# Shaping a nanobody against YhbY

YhbY is an RNA-binding protein involved in ribosome assembly, and this version comes from Clostridia.

Target sequence: MITSKQRATLRSLANRLDTVMQIGKGGITESVITQAQQAISNKEMIKVRVLESALLTTREACEVLAEAIDAEPVQCIGSRFVLYKKNEKNPVIDLGK

The site combines helical surface, including Glu60, Glu63, Val64 and Glu67, with loops at Gly26 to Thr29 and Leu55 to Thr57. The binder is a 125-residue nanobody, numbered sequentially rather than by an antibody scheme.

Starting nanobody: QVQLQESGGGLVQAGGSLRLSCAASGRTSSIISMGWFRQAPGKEREFVATIAWYADITYYTDSVKGRFTISRDNAKNTVYLQMNSLKPDDTAVYYCAASKSFSRLWFLPSVINYWGQGTQVTVSS

Predicted starting complex, target first:
């Protein structure tokens, strides 16, 4: 579990992220989950866009995907959400202590 | 690859309750959502309820809202349908369903990847 300070740091970093993947027609699928797992393991933090064709709200998609890949929800704004998952072997994001 | 086994069906008087269970086995890691359809004699199979496997996000057909509750137990690979205030119109074969996807398109049988064999629910007046 991350601290309030660490969460604030993550949210600040999230504002500058580019979208790395989209959820579209078909909603949450095994392919979407696999794509997210690969992306987050490399970057520790990913921004995902939810298209209207997904037929899921941004909040719903965030909740399902975060749990599916064991990631922390950082931010959910508009049609985009951000997830964080520490890479224990090769950490990329410095959250301090 | 995935097998679904329903239980809990039977005969009940109007106003009564039943709880259906559906246990999944096999390659269950591919399941993204589970739920229930039902089919009355002479009618098409219709959506009843669904729940995402990874979050408590549920959808229900209008005719069962407030009376039926879907829930999940991931440790047992099982979903439940608690059916309260049953009416004769609820009489049908209830089919457990599982999908490799989750969205509001769950009302379409074509979205479903795996079906159970069905369990009969009969509600007498």
């Amino acid at each position: 579990m991350i601290t309030s300070k660490q969460r604030a740091t993550l949210r600040s970093l999230a504002n500058r992220l580019d979208t790395v993947m989209q959820i579209g027609k078909g909603g949450i699928t095994e392919s979407v989950i696999t794509q997210a797992q690969q992306a987050i393991s490399n970057k520790e933090m990913i921004k995902v866009r939810v298209l209207e064709s997904a037929l899921l709200t941004t909040r719903e998609a965030c909740e399902v995907l975060a749990e599916a890949i064991d990631a922390e929800p950082v931010q959910c704004i508009g049609s985009r959400f951000v997830l964080y998952k520490k890479n224990e072997k090769n950490p990329v994001i410095d959250l301090g202590k | 690859q995935v097998q679904l086994q329903e239980s809990g069906g039977g005969l009940v008087q109007a106003g009564g309750s039943l709880r259906l269970s559906c246990a999944a086995s096999g390659r269950t890691s591919s399941i993204i959502s589970m739920g229930w359809f039902r089919q009355a004699p002479g009618k098409e199979r219709e959506f009843v309820a669904t729940i995402a496997w990874y979050a408590d996000i549920t959808y229900y057909t209008d005719s069962v809202k407030g009376r039926f509750t879907i829930s999940r137990d991931n440790a047992k690979n099982t979903v439940y349908l608690q059916m309260n205030s049953l009416k004769p119109d609820d009489t049908a074969v209830y089919y457990c369903a599982a999908s490799k996807s989750f969205s509001r398109l769950w009302f379409l049988p074509s979205v479903i990847n795996y079906w159970g064999q069905g369990t009969q629910v009969t509600v007498s007046s």

All structures and binding effects here are computed, not measured. Each variant is compared with the reference, meaning the best design so far.

## Around the helices and Ile28

The binder's Tyr54, in CDR2, rests against the target's Val64, Glu67 and Ala68. What does Y54W do to binding? Nothing much: the prediction is neutral, so tyrosine stays. Tryptophan keeps Glu67 and Ala68 but leaves Val64, suggesting that another aromatic ring can serve without adding anything.

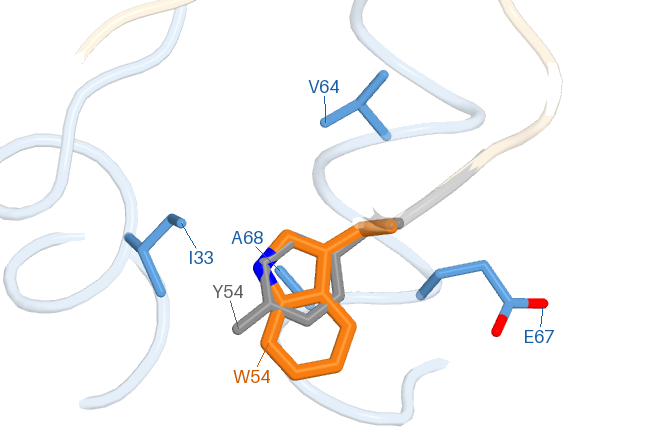
Y54W beside the target's Ile33, Val64, Glu67 and Ala68, with the old side chain gray, the new one orange and target residues blue. The close-ups each come from a single predicted structure, whose polar contacts are dashed; the text goes by what most predictions agree on, which may be fewer bonds.

Nearby in CDR2, Ala52 only grazes the target's Val64. Is A52R bad news for binding? Yes, the prediction is far worse, and the nanobody finds no reliable placement. A long, charged side chain probably cannot fit beside this hydrophobic spot.

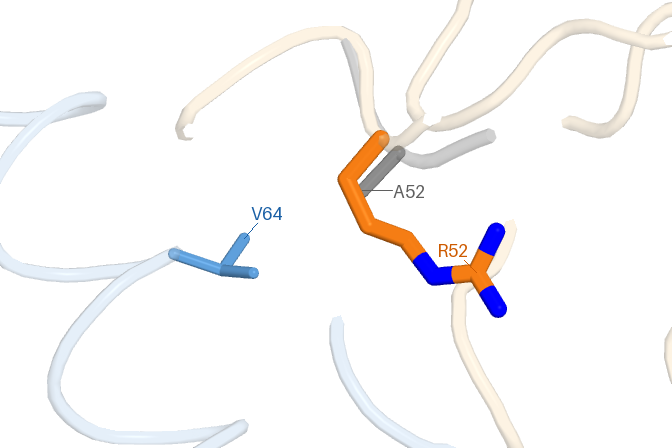
A52R with the target's Val64.

Ser101, in CDR3, brushes the target's Gly26, Ile28 and Thr29. How does S101N look? Poor: predicted binding deteriorates. Asparagine makes the same faint contacts, so they leave the drop unexplained.

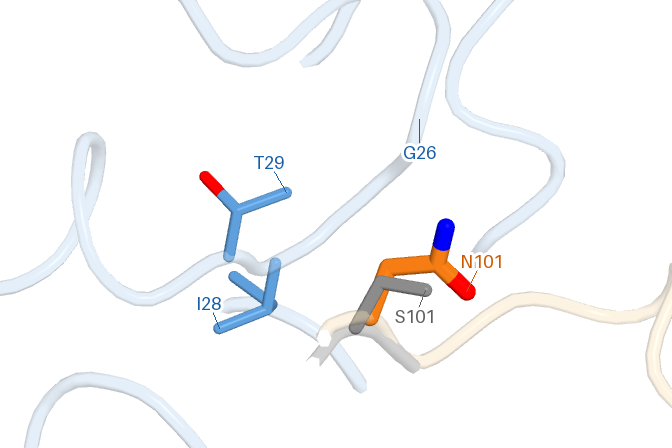
S101N with the target's Gly26, Ile28 and Thr29.

Back in CDR2, Ala55 sits against the target's Glu63 and Val64. Is the A55G variant worse than the reference? No, it is predicted to bind better and becomes the new reference. The glycine backbone hydrogen-bonds to the target's Glu67. The backbone of the binder's Asp56 bonds to the target's Glu63, although this brings like charges close, and the binder's Ile32 reaches the target's Glu30. Removing the methyl group likely lets the loop settle closer to the helix.

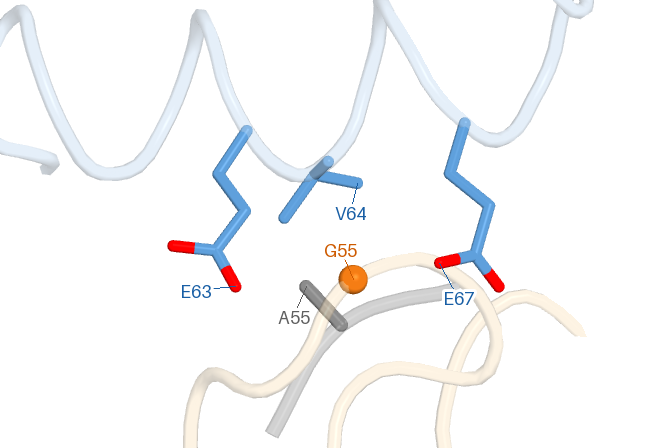
A55G with the target's Glu63, Val64 and Glu67.

## CDR1 and the target's Glu30

The binder's Ile32 now lies against the target's Ile28, Thr29 and Glu30. What is the effect of I32Y? Strongly negative, by prediction. Tyrosine trades Ile28 for the target's Ile33, while the binder's Tyr54 loses its own contact with Ile33 and its Ser103 leaves the target's Leu55. The ring seems too large for this space and may displace its neighbor.

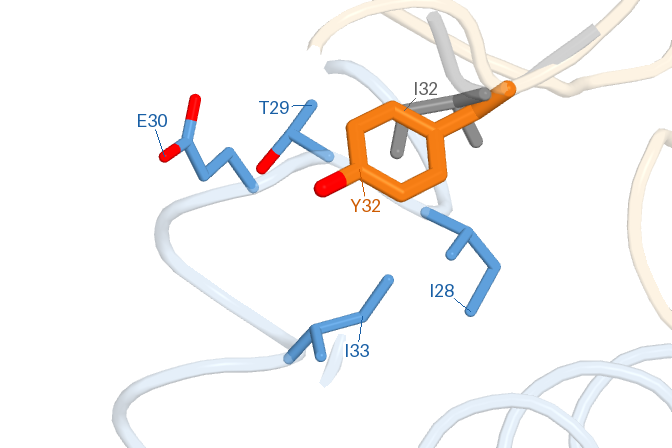
I32Y with the target's Ile28, Thr29, Glu30 and Ile33.

The binder's Ser30 just skims the target's Glu30. Does S30V spell trouble? No, it is predicted to be neither good nor bad, and serine stays. Valine is equally peripheral, which probably explains the tie, even though the binder's Ser103 slips off the target's Leu55.

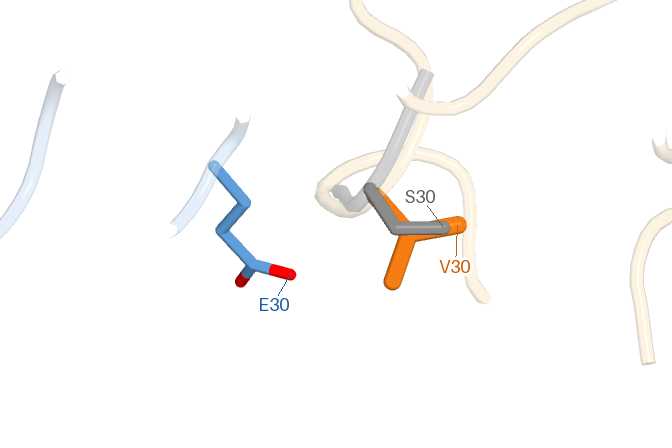
S30V with the target's Glu30.

## The hydrophobic patch and Leu55

Phe102, in CDR3, forms a backbone-to-backbone hydrogen bond with the target's Ile28 and nestles against its Leu56 and Val64. How does F102Y look for binding? Poor, with weaker binding expected. Tyrosine keeps those contacts, and the binder's Arg27 and Ser29 gain a salt bridge and a hydrogen bond to the target's Glu30. However, the binder's Ile32, Ile57 and Tyr59 lose packing against the target's Glu30, Val64 and Glu60, respectively. A hydroxyl may sit badly in this oily patch and shift the nanobody.

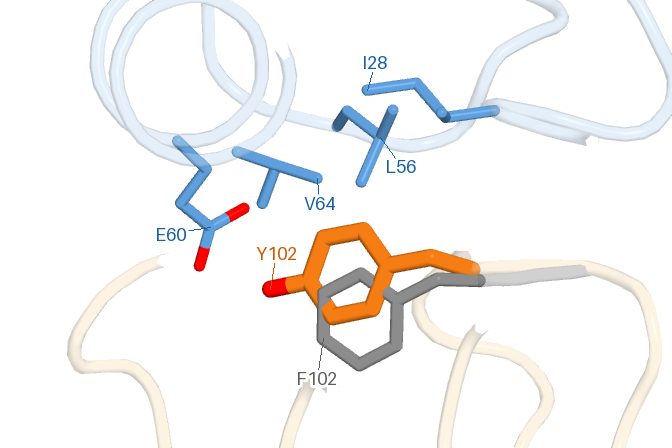
F102Y with the target's Ile28, Leu56, Glu60 and Val64.

Leu105, also in CDR3, leans on the target's Leu55. Does L105F bind worse than the reference? Yes, according to the prediction. Phenylalanine still meets Leu55, but the binder's Ile57 loses the target's Val64. The extra bulk finds no new partner and may nudge the interface out of alignment.

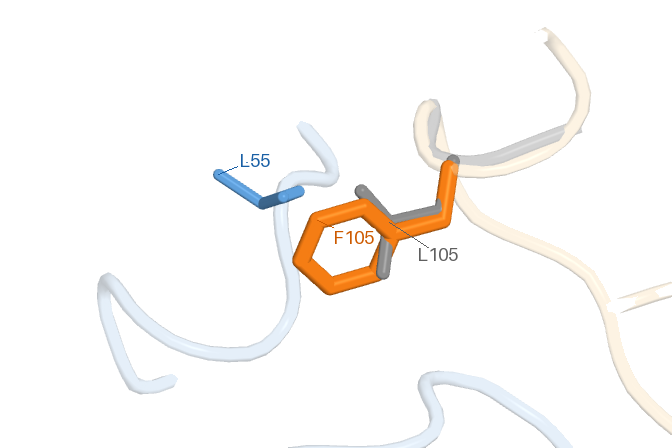
L105F with the target's Leu55.

In the current reference, the binder's Tyr54 spans the target's Ile33, Val64, Glu67 and Ala68. What is the effect of Y54I? Sharply negative in the model, which no longer settles on a trustworthy complex. Since tryptophan is tolerated, the position seems to need a broad aromatic face, which branched isoleucine lacks.

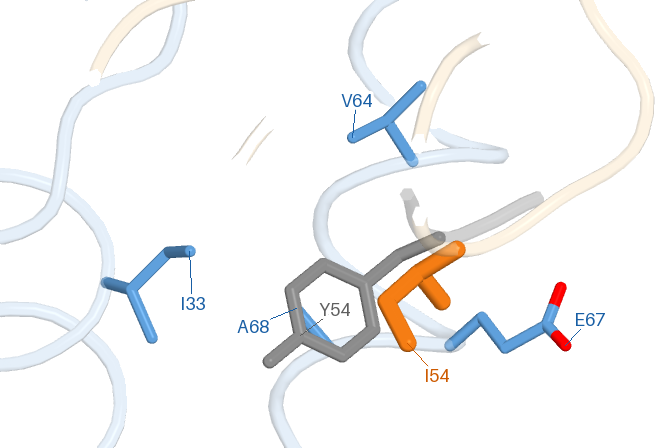
Y54I with the target's Ile33, Val64, Glu67 and Ala68.

Ser103, in CDR3, rests on the target's Leu55. Is S103A bad news? Yes, binding is predicted to weaken. Alanine only brushes the target's Gly27, Ala54, Leu55 and Leu56. The rest of the interface shifts as it does with F102Y, gaining polar bonds to the target's Glu30 while losing packing. Serine's hydroxyl may help hold CDR3 in shape.

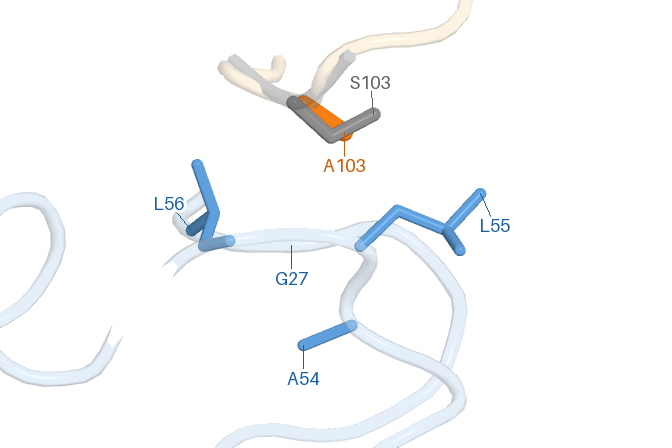
S103A with the target's Gly27, Ala54, Leu55 and Leu56.

## Glu60 and the edge of the site

The binder's Arg104 lies along the target's Leu55, hydrogen-bonds to it backbone to backbone, and forms a salt bridge with the target's Glu60. How does R104T look? Poor: modelled binding declines. Threonine keeps the backbone bond and adds another hydrogen bond to Leu55's backbone, but the salt bridge goes, and the binder's Ile32, Ile57 and Tyr59 lose some packing. The new bond apparently cannot replace the charge pair.

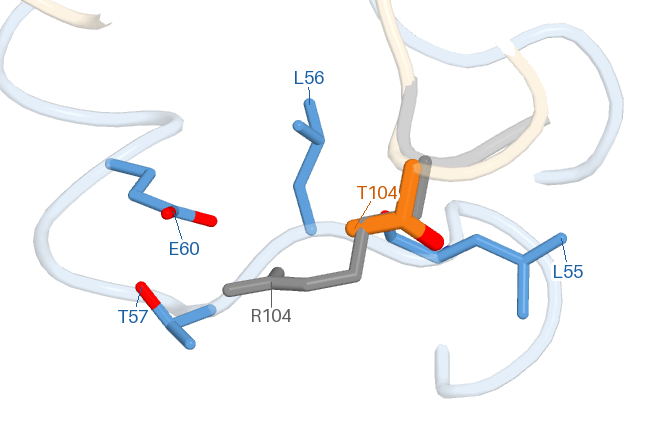
R104T with the target's Leu55, Leu56, Thr57 and Glu60.

Ile57, in CDR2, contacts the target's Glu60, Glu63 and Val64. Is the I57V variant worse than the reference? No, its predicted binding is better, and it takes over as the reference, carrying A55G along. Valine keeps the same partners, and the binder's Ala52 now sits firmly against the target's Val64. A slightly shorter side chain probably lets CDR2 fit more snugly.

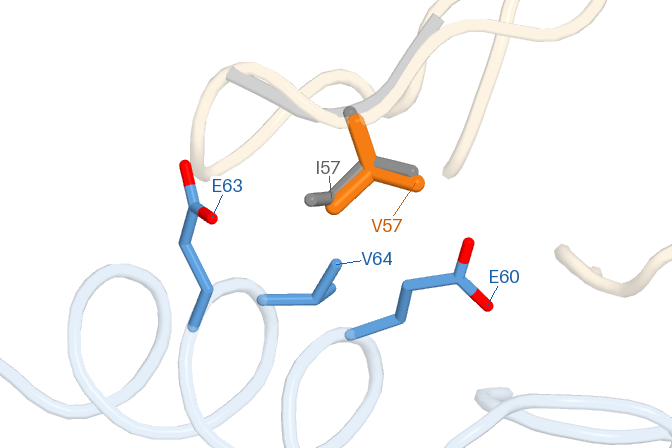
I57V with the target's Glu60, Glu63 and Val64.

Ser110, in CDR3, has no lasting contact with the target. What is the effect of S110E? Neutral, by prediction, so the reference stands. Glutamate makes no steady contact either, and its charge is presumably too distant to matter.

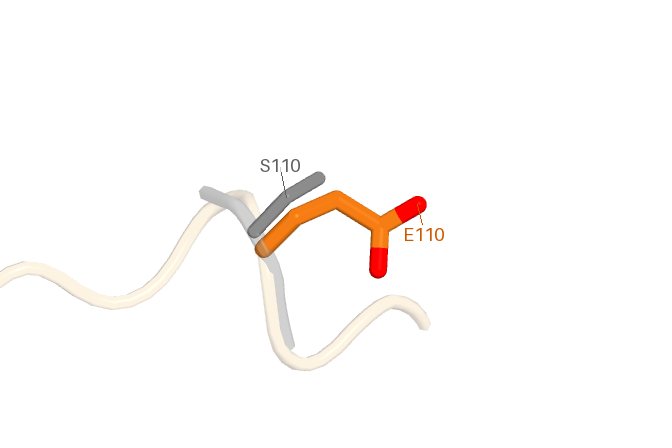
S110E, with no target residue close enough to be drawn.

## CDR2 and CDR3 around Val64

The binder's Gly55 hydrogen-bonds through its backbone to the target's Glu67. Is G55Y bad news for binding? Yes, a large loss is predicted. Tyrosine lies against the target's Glu63, Val64 and Glu67, but the backbone bonds from binder positions 55 and 56 disappear, and the binder's Tyr54 leaves Val64. With glycine ahead of both alanine and tyrosine, a side chain here seems to prop the loop away from the helix.

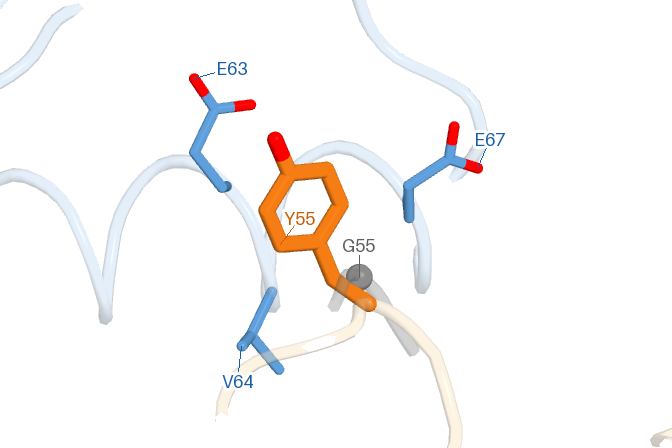
G55Y with the target's Glu63, Val64 and Glu67.

The binder's Phe102 still bonds to the backbone of the target's Ile28 and covers its Leu56 and Val64. How does F102L look? Poor, with binding predicted to fall. Leucine preserves those contacts, but the binder's Ala52 loses the target's Val64, and its Val57 loses the target's Glu63. Leucine is suitably hydrophobic, yet probably fills the space less well than a flat ring.

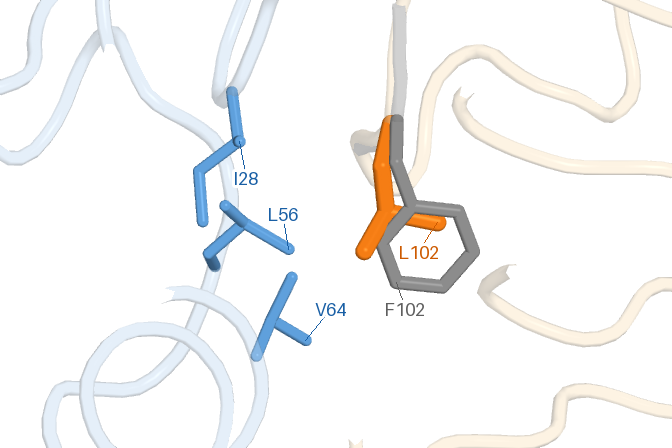
F102L with the target's Ile28, Leu56 and Val64.

Tyr59, in CDR2, both hydrogen-bonds to the target's Glu60 and rests against it. Is Y59H worse than the reference? Yes, it is expected to bind less well. Histidine keeps the hydrogen bond but not the packing, and the binder's Ser103 loses the target's Leu55. Tyrosine's larger ring therefore seems to contribute alongside its hydroxyl.

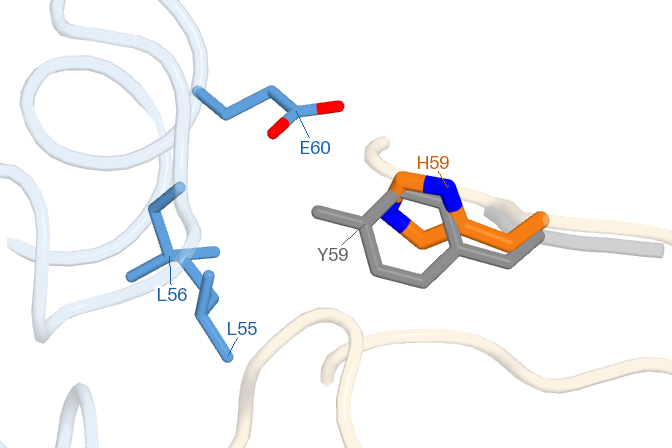
Y59H with the target's Leu55, Leu56 and Glu60.

The binder's Ala52 is now tucked against the target's Val64. What is the effect of A52F? Strongly negative in the prediction. Phenylalanine reaches the target's Ile28, Ile33, Val64 and Ala68, and the binder's Asp56, Ser103 and Arg104 gain contacts too. But the binder's Ile32 loses the target's Ile28, and its Tyr54 loses the target's Val64 and Glu67. Together with A52R, this suggests that a large residue here, whether charged or oily, crowds out useful neighbors.

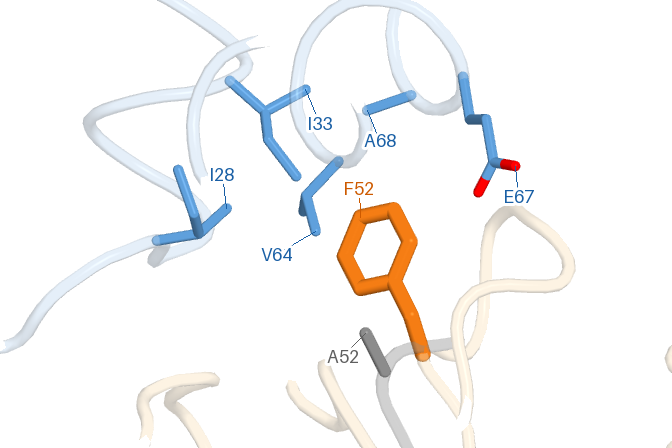
A52F with the target's Ile28, Ile33, Val64, Glu67 and Ala68.

Consider the binder's Phe102 again, with its ring on the target's Leu56 and Val64. Is F102K bad news? Yes, predicted binding is far worse, and no dependable binding arrangement emerges. Tyrosine and leucine cost less, so burying a charge in this hydrophobic patch is the likely added penalty.

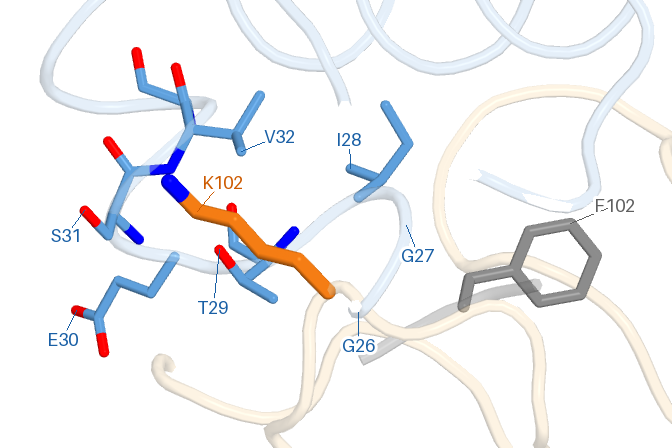
F102K laid onto the reference's pose, with the target's Gly26 through Ile33.

The binder's Arg104 continues to link the target's Leu55 and Glu60. How does R104A look for binding? Very poor, with a steep predicted decline. Alanine retains the backbone bond and contact with Leu55, but the salt bridge vanishes and the binder's Ser103 leaves Leu55. Both replacements here point to the importance of the charge pair, and threonine's extra hydrogen bond may explain its milder loss.

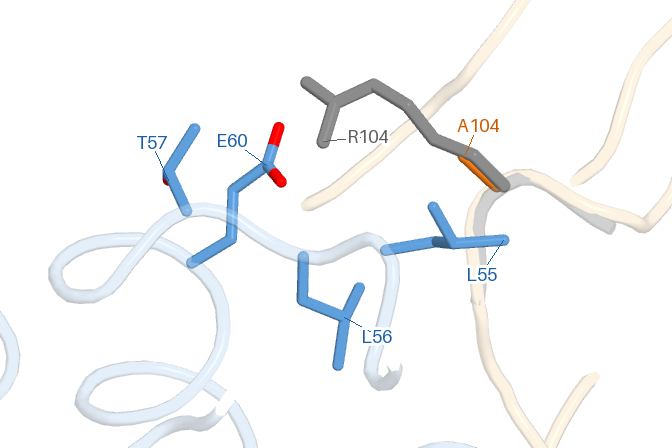
R104A with the target's Leu55, Leu56, Thr57 and Glu60.

## What YhbY wants from a binder

The best design carries A55G and I57V. It is predicted to bind far better than the starting nanobody, with a confidently modelled interface that also includes a salt bridge from framework Arg72 to the target's Glu67.

Final nanobody: QVQLQESGGGLVQAGGSLRLSCAASGRTSSIISMGWFRQAPGKEREFVATIAWYGDVTYYTDSVKGRFTISRDNAKNTVYLQMNSLKPDDTAVYYCAASKSFSRLWFLPSVINYWGQGTQVTVSS

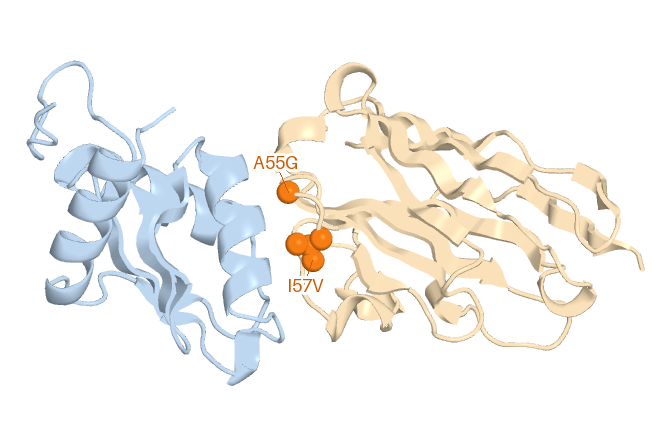
The whole final complex, with the target pale blue, the binder pale orange and side chains that differ from the start as orange spheres.

In CDR3, the predictions favor phenylalanine at 102 against the target's Leu56 and Val64, and arginine at 104 to pair with the target's Glu60. These residues also bond to the target's backbone at Ile28 and Leu55. The neighboring binder positions do better with serine at 101 and 103 and leucine at 105.

In CDR2, they favor small residues that let the loop approach the helix: alanine at 52, glycine at 55 and valine at 57. These go with a large aromatic at 54 and a tyrosine at 59 facing the target's Glu60. In CDR1, isoleucine at 32 suits the target's Ile28 and Thr29, while the peripheral binder positions 30 and 110 tolerate the changes tried.

The predictions argue against bulk at binder positions 32, 52 and 55, a hydroxyl or charge at 102, and losing either the ring at 54 or the positive charge at 104. On this surface, a larger side chain with new contacts can cost more than it gains if it pushes its neighbors off the target.